Target, a cupredoxin domain-containing protein from an unclassified Haladaptatus: MVQTTTRRRLLQSSGLLFVAATAGCTGGGSDDGGGDGAPAASFTLGGETSGWQGQSPDEIAETTNPTLQLTAGETYELTWENLDGMEHELIIEDGNGSELEATESNDEKGATESITFEATSEMASYYCEYHPEQMRGSVEVSEE

Starting binder, a 112-residue nanobody: EVQLVESGGGLVQAGGSLRLSCVASGITVDNRPMAWYRQPPGNERDWVATIGRKHPDYADSVKGRFTVSRDNAKNTLYLQMNSLEPEDTATYYCWDFENKIWGQGTLVTVSS

Structure prediction before any mutation:
């Protein structure tokens, strides 16, 4: 059996980064500003033709097609796991239906896809390109 | 290079049936995710049905009335539309997910 699992290549932050921790001064630090890609939150969903199933964080767990509450300018990670083996692809769109962000697609039960993106006030919905009626949730973006 | 050409639209009375065709060139329709959409007059395109590698799925508004299928020998995707209602009036398009290509569309008008 061939598993087509797309695994993201993670940078191994080996002890080299911990050596730099002596510069971690402290207090302080540099910062956080951003731009280094760390997400403000990470959402996980399950994809099946009956709807996107919330998995984490707790605020969306066990909710079908949960509303994602984002803050403009913050970076988020969104991951989905294919639960039923049908074709799925997650797209984030604006209020006019134009695509703003998209994951890759897959059709293998248990496979995952992810994106990392900056939230913008244009974002309005997320959906599956193949099942855009049943697998659709709202995105609500607040100002900071 | 990829082209999708829809045909089979026309004027039909409510309760009637019509079969639309989407002839593909530059791709094969076999084992390929494709879809039908429709654009009612003055509105955006709405999803109608997806035919994937496994089973088809349908919008709630057409479930039980519309059937999507393919004929690999003719490289053609079909949409069989039964029990048509005036709300089914639209230009119908086929869509290829991989190349993100639309056809030209075929107009279906359902009169009361």
């Amino acid at each position: 059996m061939v598993q087509t699992t797309t695994r993201r290549r993670l940078l191994q932050s080996s002890g080299l980064l911990f050596v730099a921790a002596t510069a971690g001064c402290t207090g302080g630090g540099s910062d956080d500003g951003g731009g280094d890609g760390a997400p403000a939150a990470s959402f996980t969903l399950g994809g099946e033709t009956s709807g996107w199933q919330g998995q984490s964080p707790d605020e969306i767990a066990e909710t079908t097609n949960p509303t994602l509450q984002l803050t403009a300018g913050e970076t988020y990670e969104l991951t989905w796991e294919n639960l039923d083996g049908m074709e799925h692809e997650l797209i984030i769109e604006d209020g006019n239906g134009s695509e703003l962000e998209a994951t890759e697609s897959n059709d293998e039960k248990g496979a995952t896809e992810s994106i990392t993106f900056e939230a913008t006030s244009e974002m309005a919905s997320y959906y599956c390109e193949y099942h855009p009626e049943q697998m659709r949730g709202s995105v609500e973006v607040s100002e900071e | 290079e990829v082209q999708l050409v829809e045909s089979g639209g026309g004027l039909v009375q409510a309760g009637g049936s019509l079969r639309l065709s989407c002839v593909a060139s530059g791709i094969t329709v076999d084992n390929r995710p494709m879809a039908w959409y429709r654009q009612p007059p003055g509105n955006e395109r709405d999803w109608v049905a997806t035919i994937g590698r496994k089973h088809p799925d349908y919008a709630d508004s057409v479930k039980g009335r519309f059937t999507v299928s393919r004929d690999n020998a003719k490289n053609t995707l079909y949409l069989q539309m039964n029990s048509l209602e005036p709300e089914d009036t639209a230009t119908y398009y086929c869509w290829d997910f991989e190349n993100k290509i639309w056809g030209q569309g075929t107009l279906v008008t359902v009169s009361s």

The site lay on target loops carrying G85–E87, D107 and E129–Q134. Binder residues P33 (CDR1), T50 (CDR2) and F97 (CDR3) gathered around target Y130, while framework W47 covered P132–Q134. Binder R53 and K100 formed salt bridges with target D107 and E129, respectively, and binder D57 hydrogen-bonded to target H131. Numbering is sequential along each chain, not by an antibody scheme. All structures and binding changes were computed, not measured. Each variant was made from, and compared with, the incumbent, the best design up to that point.

P33A was predicted to diminish binding. The proline had rested against target Y130, and with alanine the complex could not be modelled reliably. The ring may have supplied both contact surface and rigidity to CDR1.

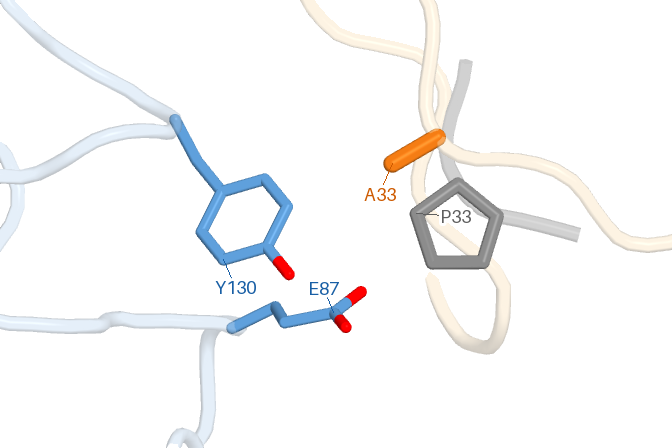
P33A near target E87 and Y130, with the old side chain gray, the new one orange and target residues blue. Each close-up shows one of several predicted models, with close polar atoms joined by dashes; the description keeps to bonds found in a majority of the models.

With P33Q, predicted affinity fell sharply, and no dependable binding geometry emerged. A long, polar amide probably suited the space beside target Y130 less well than a compact nonpolar side chain.

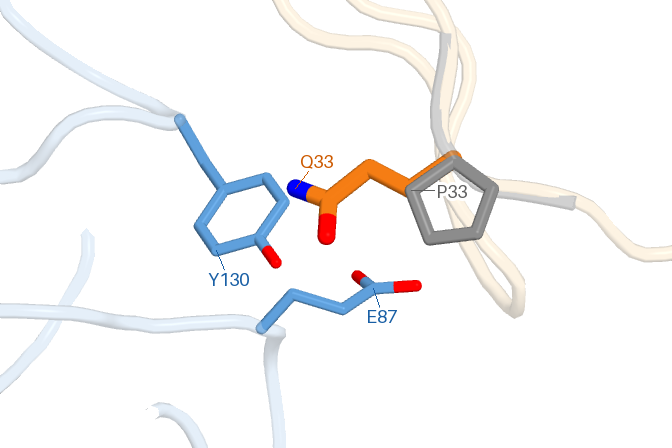
P33Q laid onto the earlier design's pose, with target E87 and Y130.

F97R was expected to be a much weaker binder. The phenylalanine had lain against target E129 and Y130, whereas the arginine variant had no well-defined placement. Any attraction to E129 apparently failed to make up for the lost aromatic ring.

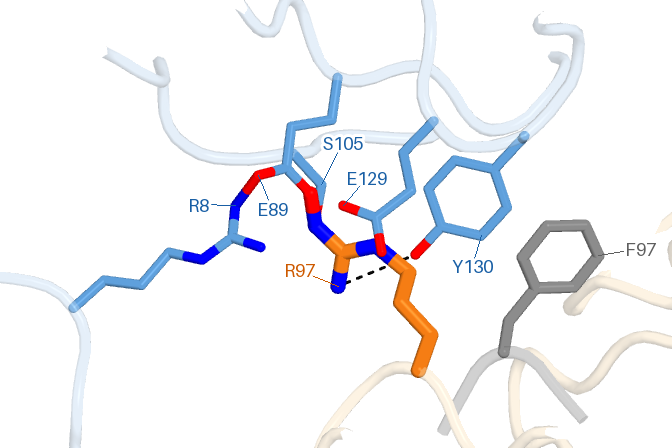
F97R with target R8, E89, S105, E129 and Y130.

G52S, in CDR2, was predicted to boost binding and became the incumbent. Glycine had only grazed target E87, and serine brushed both M86 and E87. Two hydrogen bonds disappeared, from the binder R53 backbone to target E87 and from binder K54 to the target D107 backbone, so the contacts did not explain the gain.

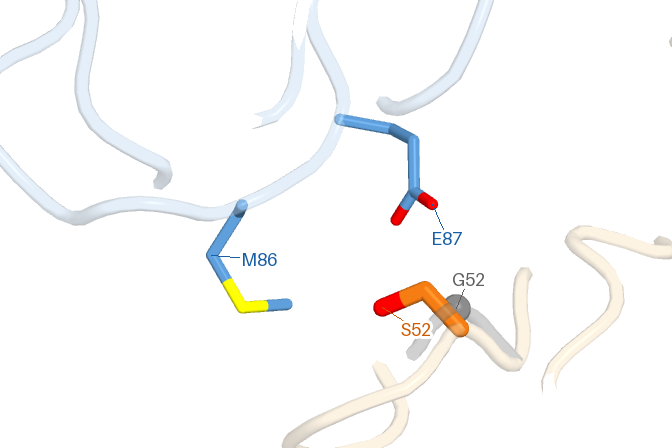
G52S with target M86 and E87, the old binder laid onto the new pose.

Predicted affinity was far lower for D57I. The aspartate had contacted target T49 and H131 and hydrogen-bonded to the latter. Isoleucine cannot make that bond, which may explain why the pose became uncertain in this background.

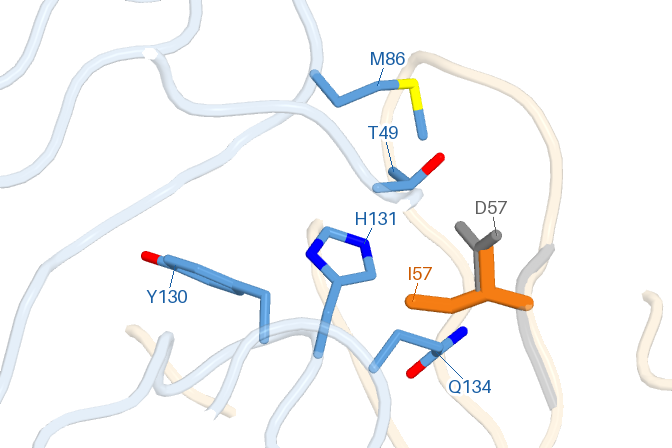
D57I laid onto the earlier design's pose, with target T49, M86, Y130, H131 and Q134.

N31D+P33A+S52E+D57H was superior by the score and replaced the incumbent. Where serine had made only glancing contacts, E52 lay against target M86 and hydrogen-bonded to H131 and the E87 backbone. H57 still met target T49 and H131 but lacked the aspartate's hydrogen bond. A33 retained target Y130 while losing E87, and position 31, in CDR1, had no stable contact before or after. The pose shifted, costing binder T50 its packing with target Y130 and binder K54 its packing with G85 and M86. The new bonds from E52 offered a plausible explanation, although this variant could not separate the four substitutions, one of which had been unfavorable alone.

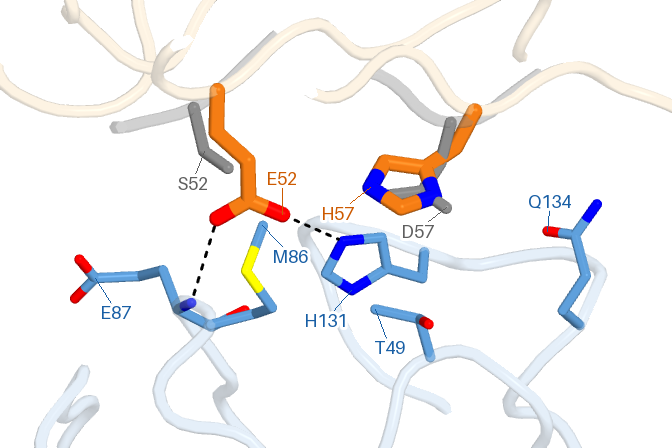
D57H and S52E with target T49, M86, E87, H131 and Q134.

F97L lowered predicted affinity. Leucine still touched target E129 and Y130, but presumably fitted them less well than a flat ring. Elsewhere, binder E52 gained contact with target E87, binder K100 formed a salt bridge with E89, and binder H57 gained a hydrogen bond to H131 while losing T49. These additions did not yield a net benefit.

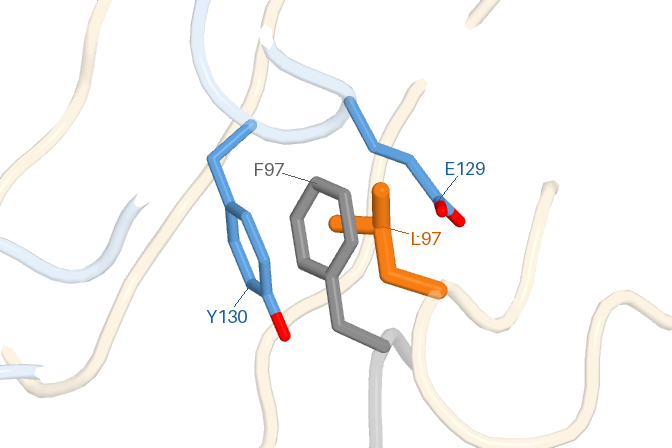
F97L with target E129 and Y130.

Predicted affinity rose with H57I, which was carried forward. Isoleucine kept the histidine's contacts with target T49 and H131, while the pose shifted and binder E52 settled against target E87. The same residue had been strongly unfavorable when it replaced aspartate in the S52 background. One interpretation was that E52 now supplied the hydrogen bond to H131, freeing position 57 for nonpolar packing.

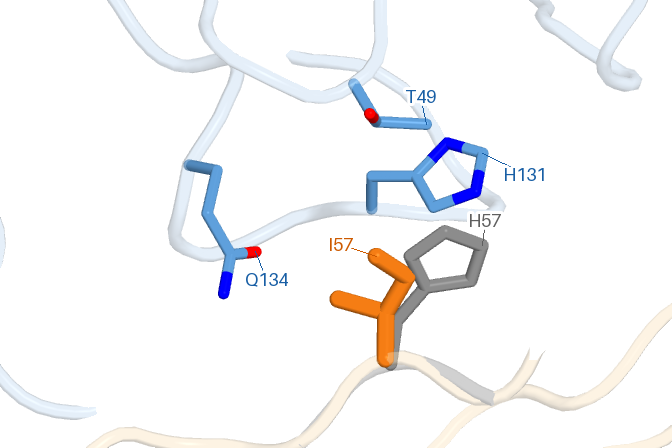
H57I with target T49, H131 and Q134, the old binder laid onto the new pose.

F97M was far inferior by the score. Methionine preserved the contacts with target E129 and Y130, and in a shifted pose binder K100 gained a salt bridge to target E89. As with leucine, hydrophobicity alone seemed insufficient, and the flexible chain may have been costly to hold in place.

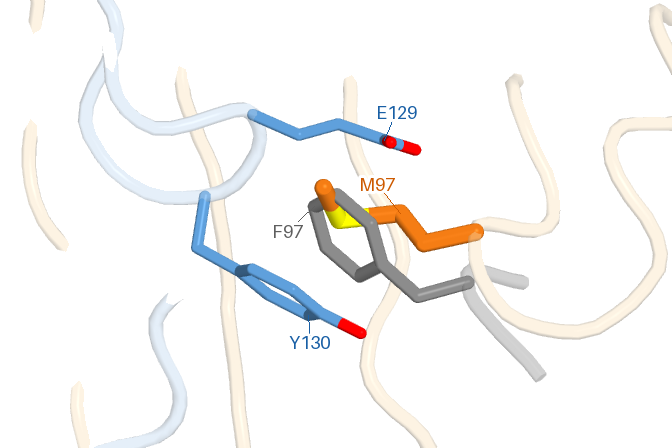
F97M with target E129 and Y130.

F97S was predicted to diminish binding greatly, and its complex could not be placed with confidence. A small polar side chain would leave bare much of the surface that phenylalanine had covered on target E129 and Y130.

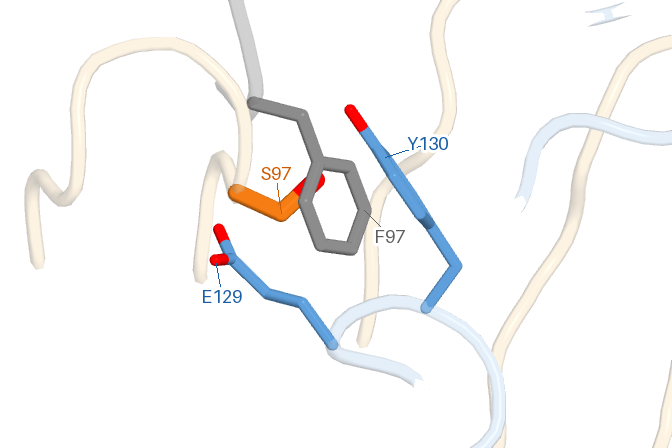
F97S with target E129 and Y130.

For D31N+E52G+I57D+E98D, predicted affinity dropped steeply, leaving no trustworthy pose. Binder positions 31 and 98 (CDR3) had made no lasting target contact. Glycine removed the E52 side chain that engaged target M86, E87 and H131, and aspartate replaced the nonpolar surface facing T49 and H131. These two substitutions were the likelier causes, though the variant did not distinguish them.

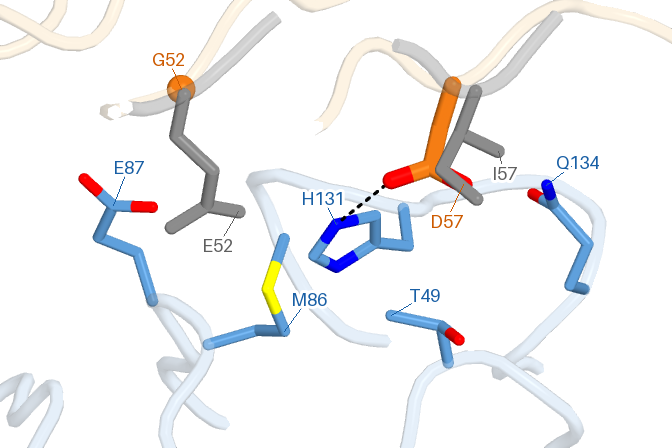
I57D and E52G with target T49, M86, E87, H131 and Q134.

E52S alone was expected to make a much weaker binder, and its geometry was unresolved. Serine was probably too short to bridge target H131 and the E87 backbone as glutamate had. Although it had improved on glycine earlier, binder D57 had then been present to bond with H131.

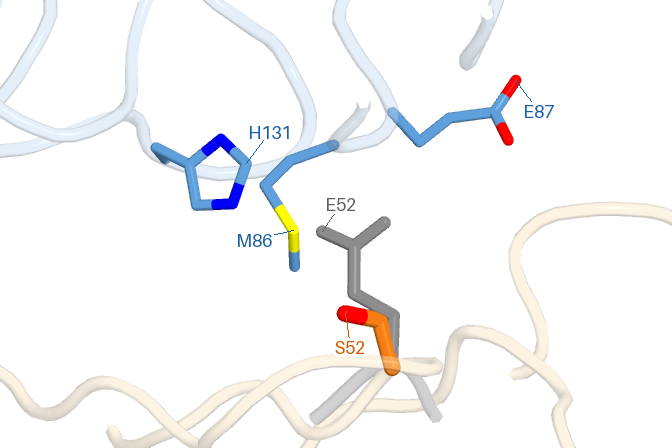
E52S laid onto the earlier design's pose, with target M86, E87 and H131.

Predicted affinity was much lower with E52F+Y58G+A59V+I101V, which gave no reliable complex. Phenylalanine could not reproduce the hydrogen bonds of E52. In CDR2, Y58 had bonded to target Q134 through its backbone and A59 had skimmed E133, while I101 in CDR3 had no persistent contact. Glycine at 58 may have loosened the backbone, but no single substitution could be held responsible.

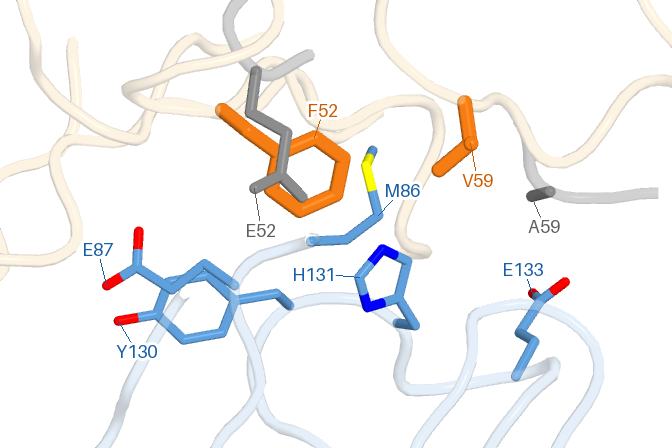
E52F and A59V with target M86, E87, Y130, H131 and E133.

F97Y was inferior by the score. Tyrosine maintained contact with target E129 and Y130, but the pose moved and no new hydrogen bond appeared. The added hydroxyl may have brought bulk and a desolvation cost without finding a partner.

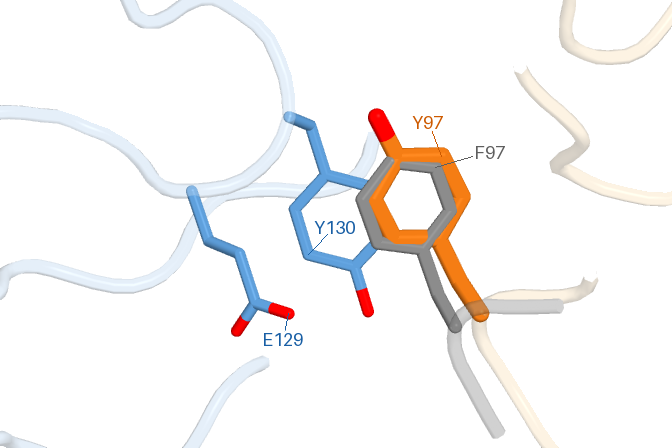
F97Y with target E129 and Y130.

With E52G, predicted affinity fell substantially. Glycine only grazed target E87, losing the M86 contact and both hydrogen bonds. In the shifted pose, binder R53 gained a salt bridge with target E87 but lost its bond to the G85 backbone, and binder K54 met M86. The glutamate's interactions apparently outweighed both these replacements and the cost of its charge lying near E87.

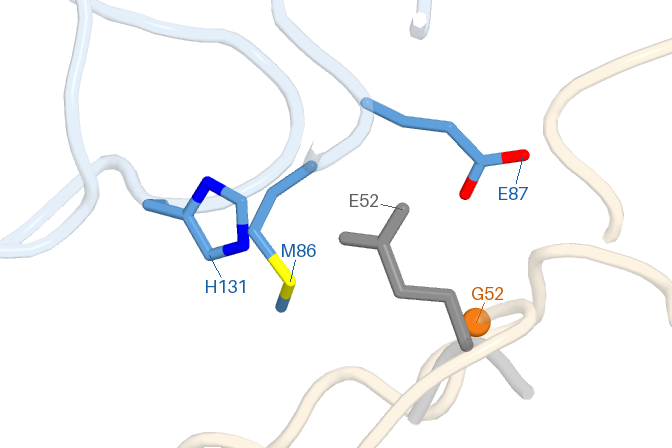
E52G with target M86, E87 and H131.

The best design overall was the H57I variant, which differed from the start by N31D+P33A+G52E+D57I. It had a confidently modelled interface and far higher predicted affinity than the starting nanobody.

Final sequence: EVQLVESGGGLVQAGGSLRLSCVASGITVDDRAMAWYRQPPGNERDWVATIERKHPIYADSVKGRFTVSRDNAKNTLYLQMNSLEPEDTATYYCWDFENKIWGQGTLVTVSS

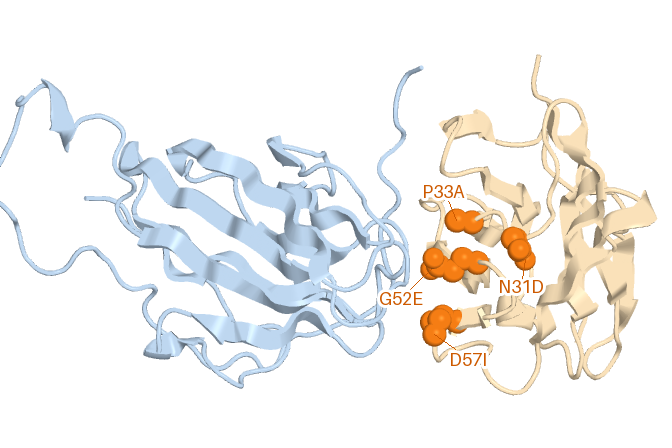
The whole final complex, with the target pale blue, the binder pale orange and side chains that differ from the start as orange spheres.

The predictions favored a binder with glutamate at 52, long enough to lie along target M86 and hydrogen-bond to both H131 and the E87 backbone. With that in place, they favored nonpolar isoleucine at 57 against target T49 and H131. Position 97 called for phenylalanine against target E129 and Y130, since aliphatic, polar and charged replacements, and even tyrosine, all fared worse. Position 33 suited a compact side chain beside target Y130, with alanine succeeding only alongside other substitutions. Binder W47 over target P132–Q134, T50 at Y130, H55 at M86, the Y58 and D60 backbone bonds to Q134 and E133, and the R53–D107 and K100–E129 salt bridges completed the modelled interface, although none was tested individually. The predictions argued against glutamine at 33, replacing F97, shortening E52, and removing the hydrogen bond from position 57 to H131 before another residue supplied one.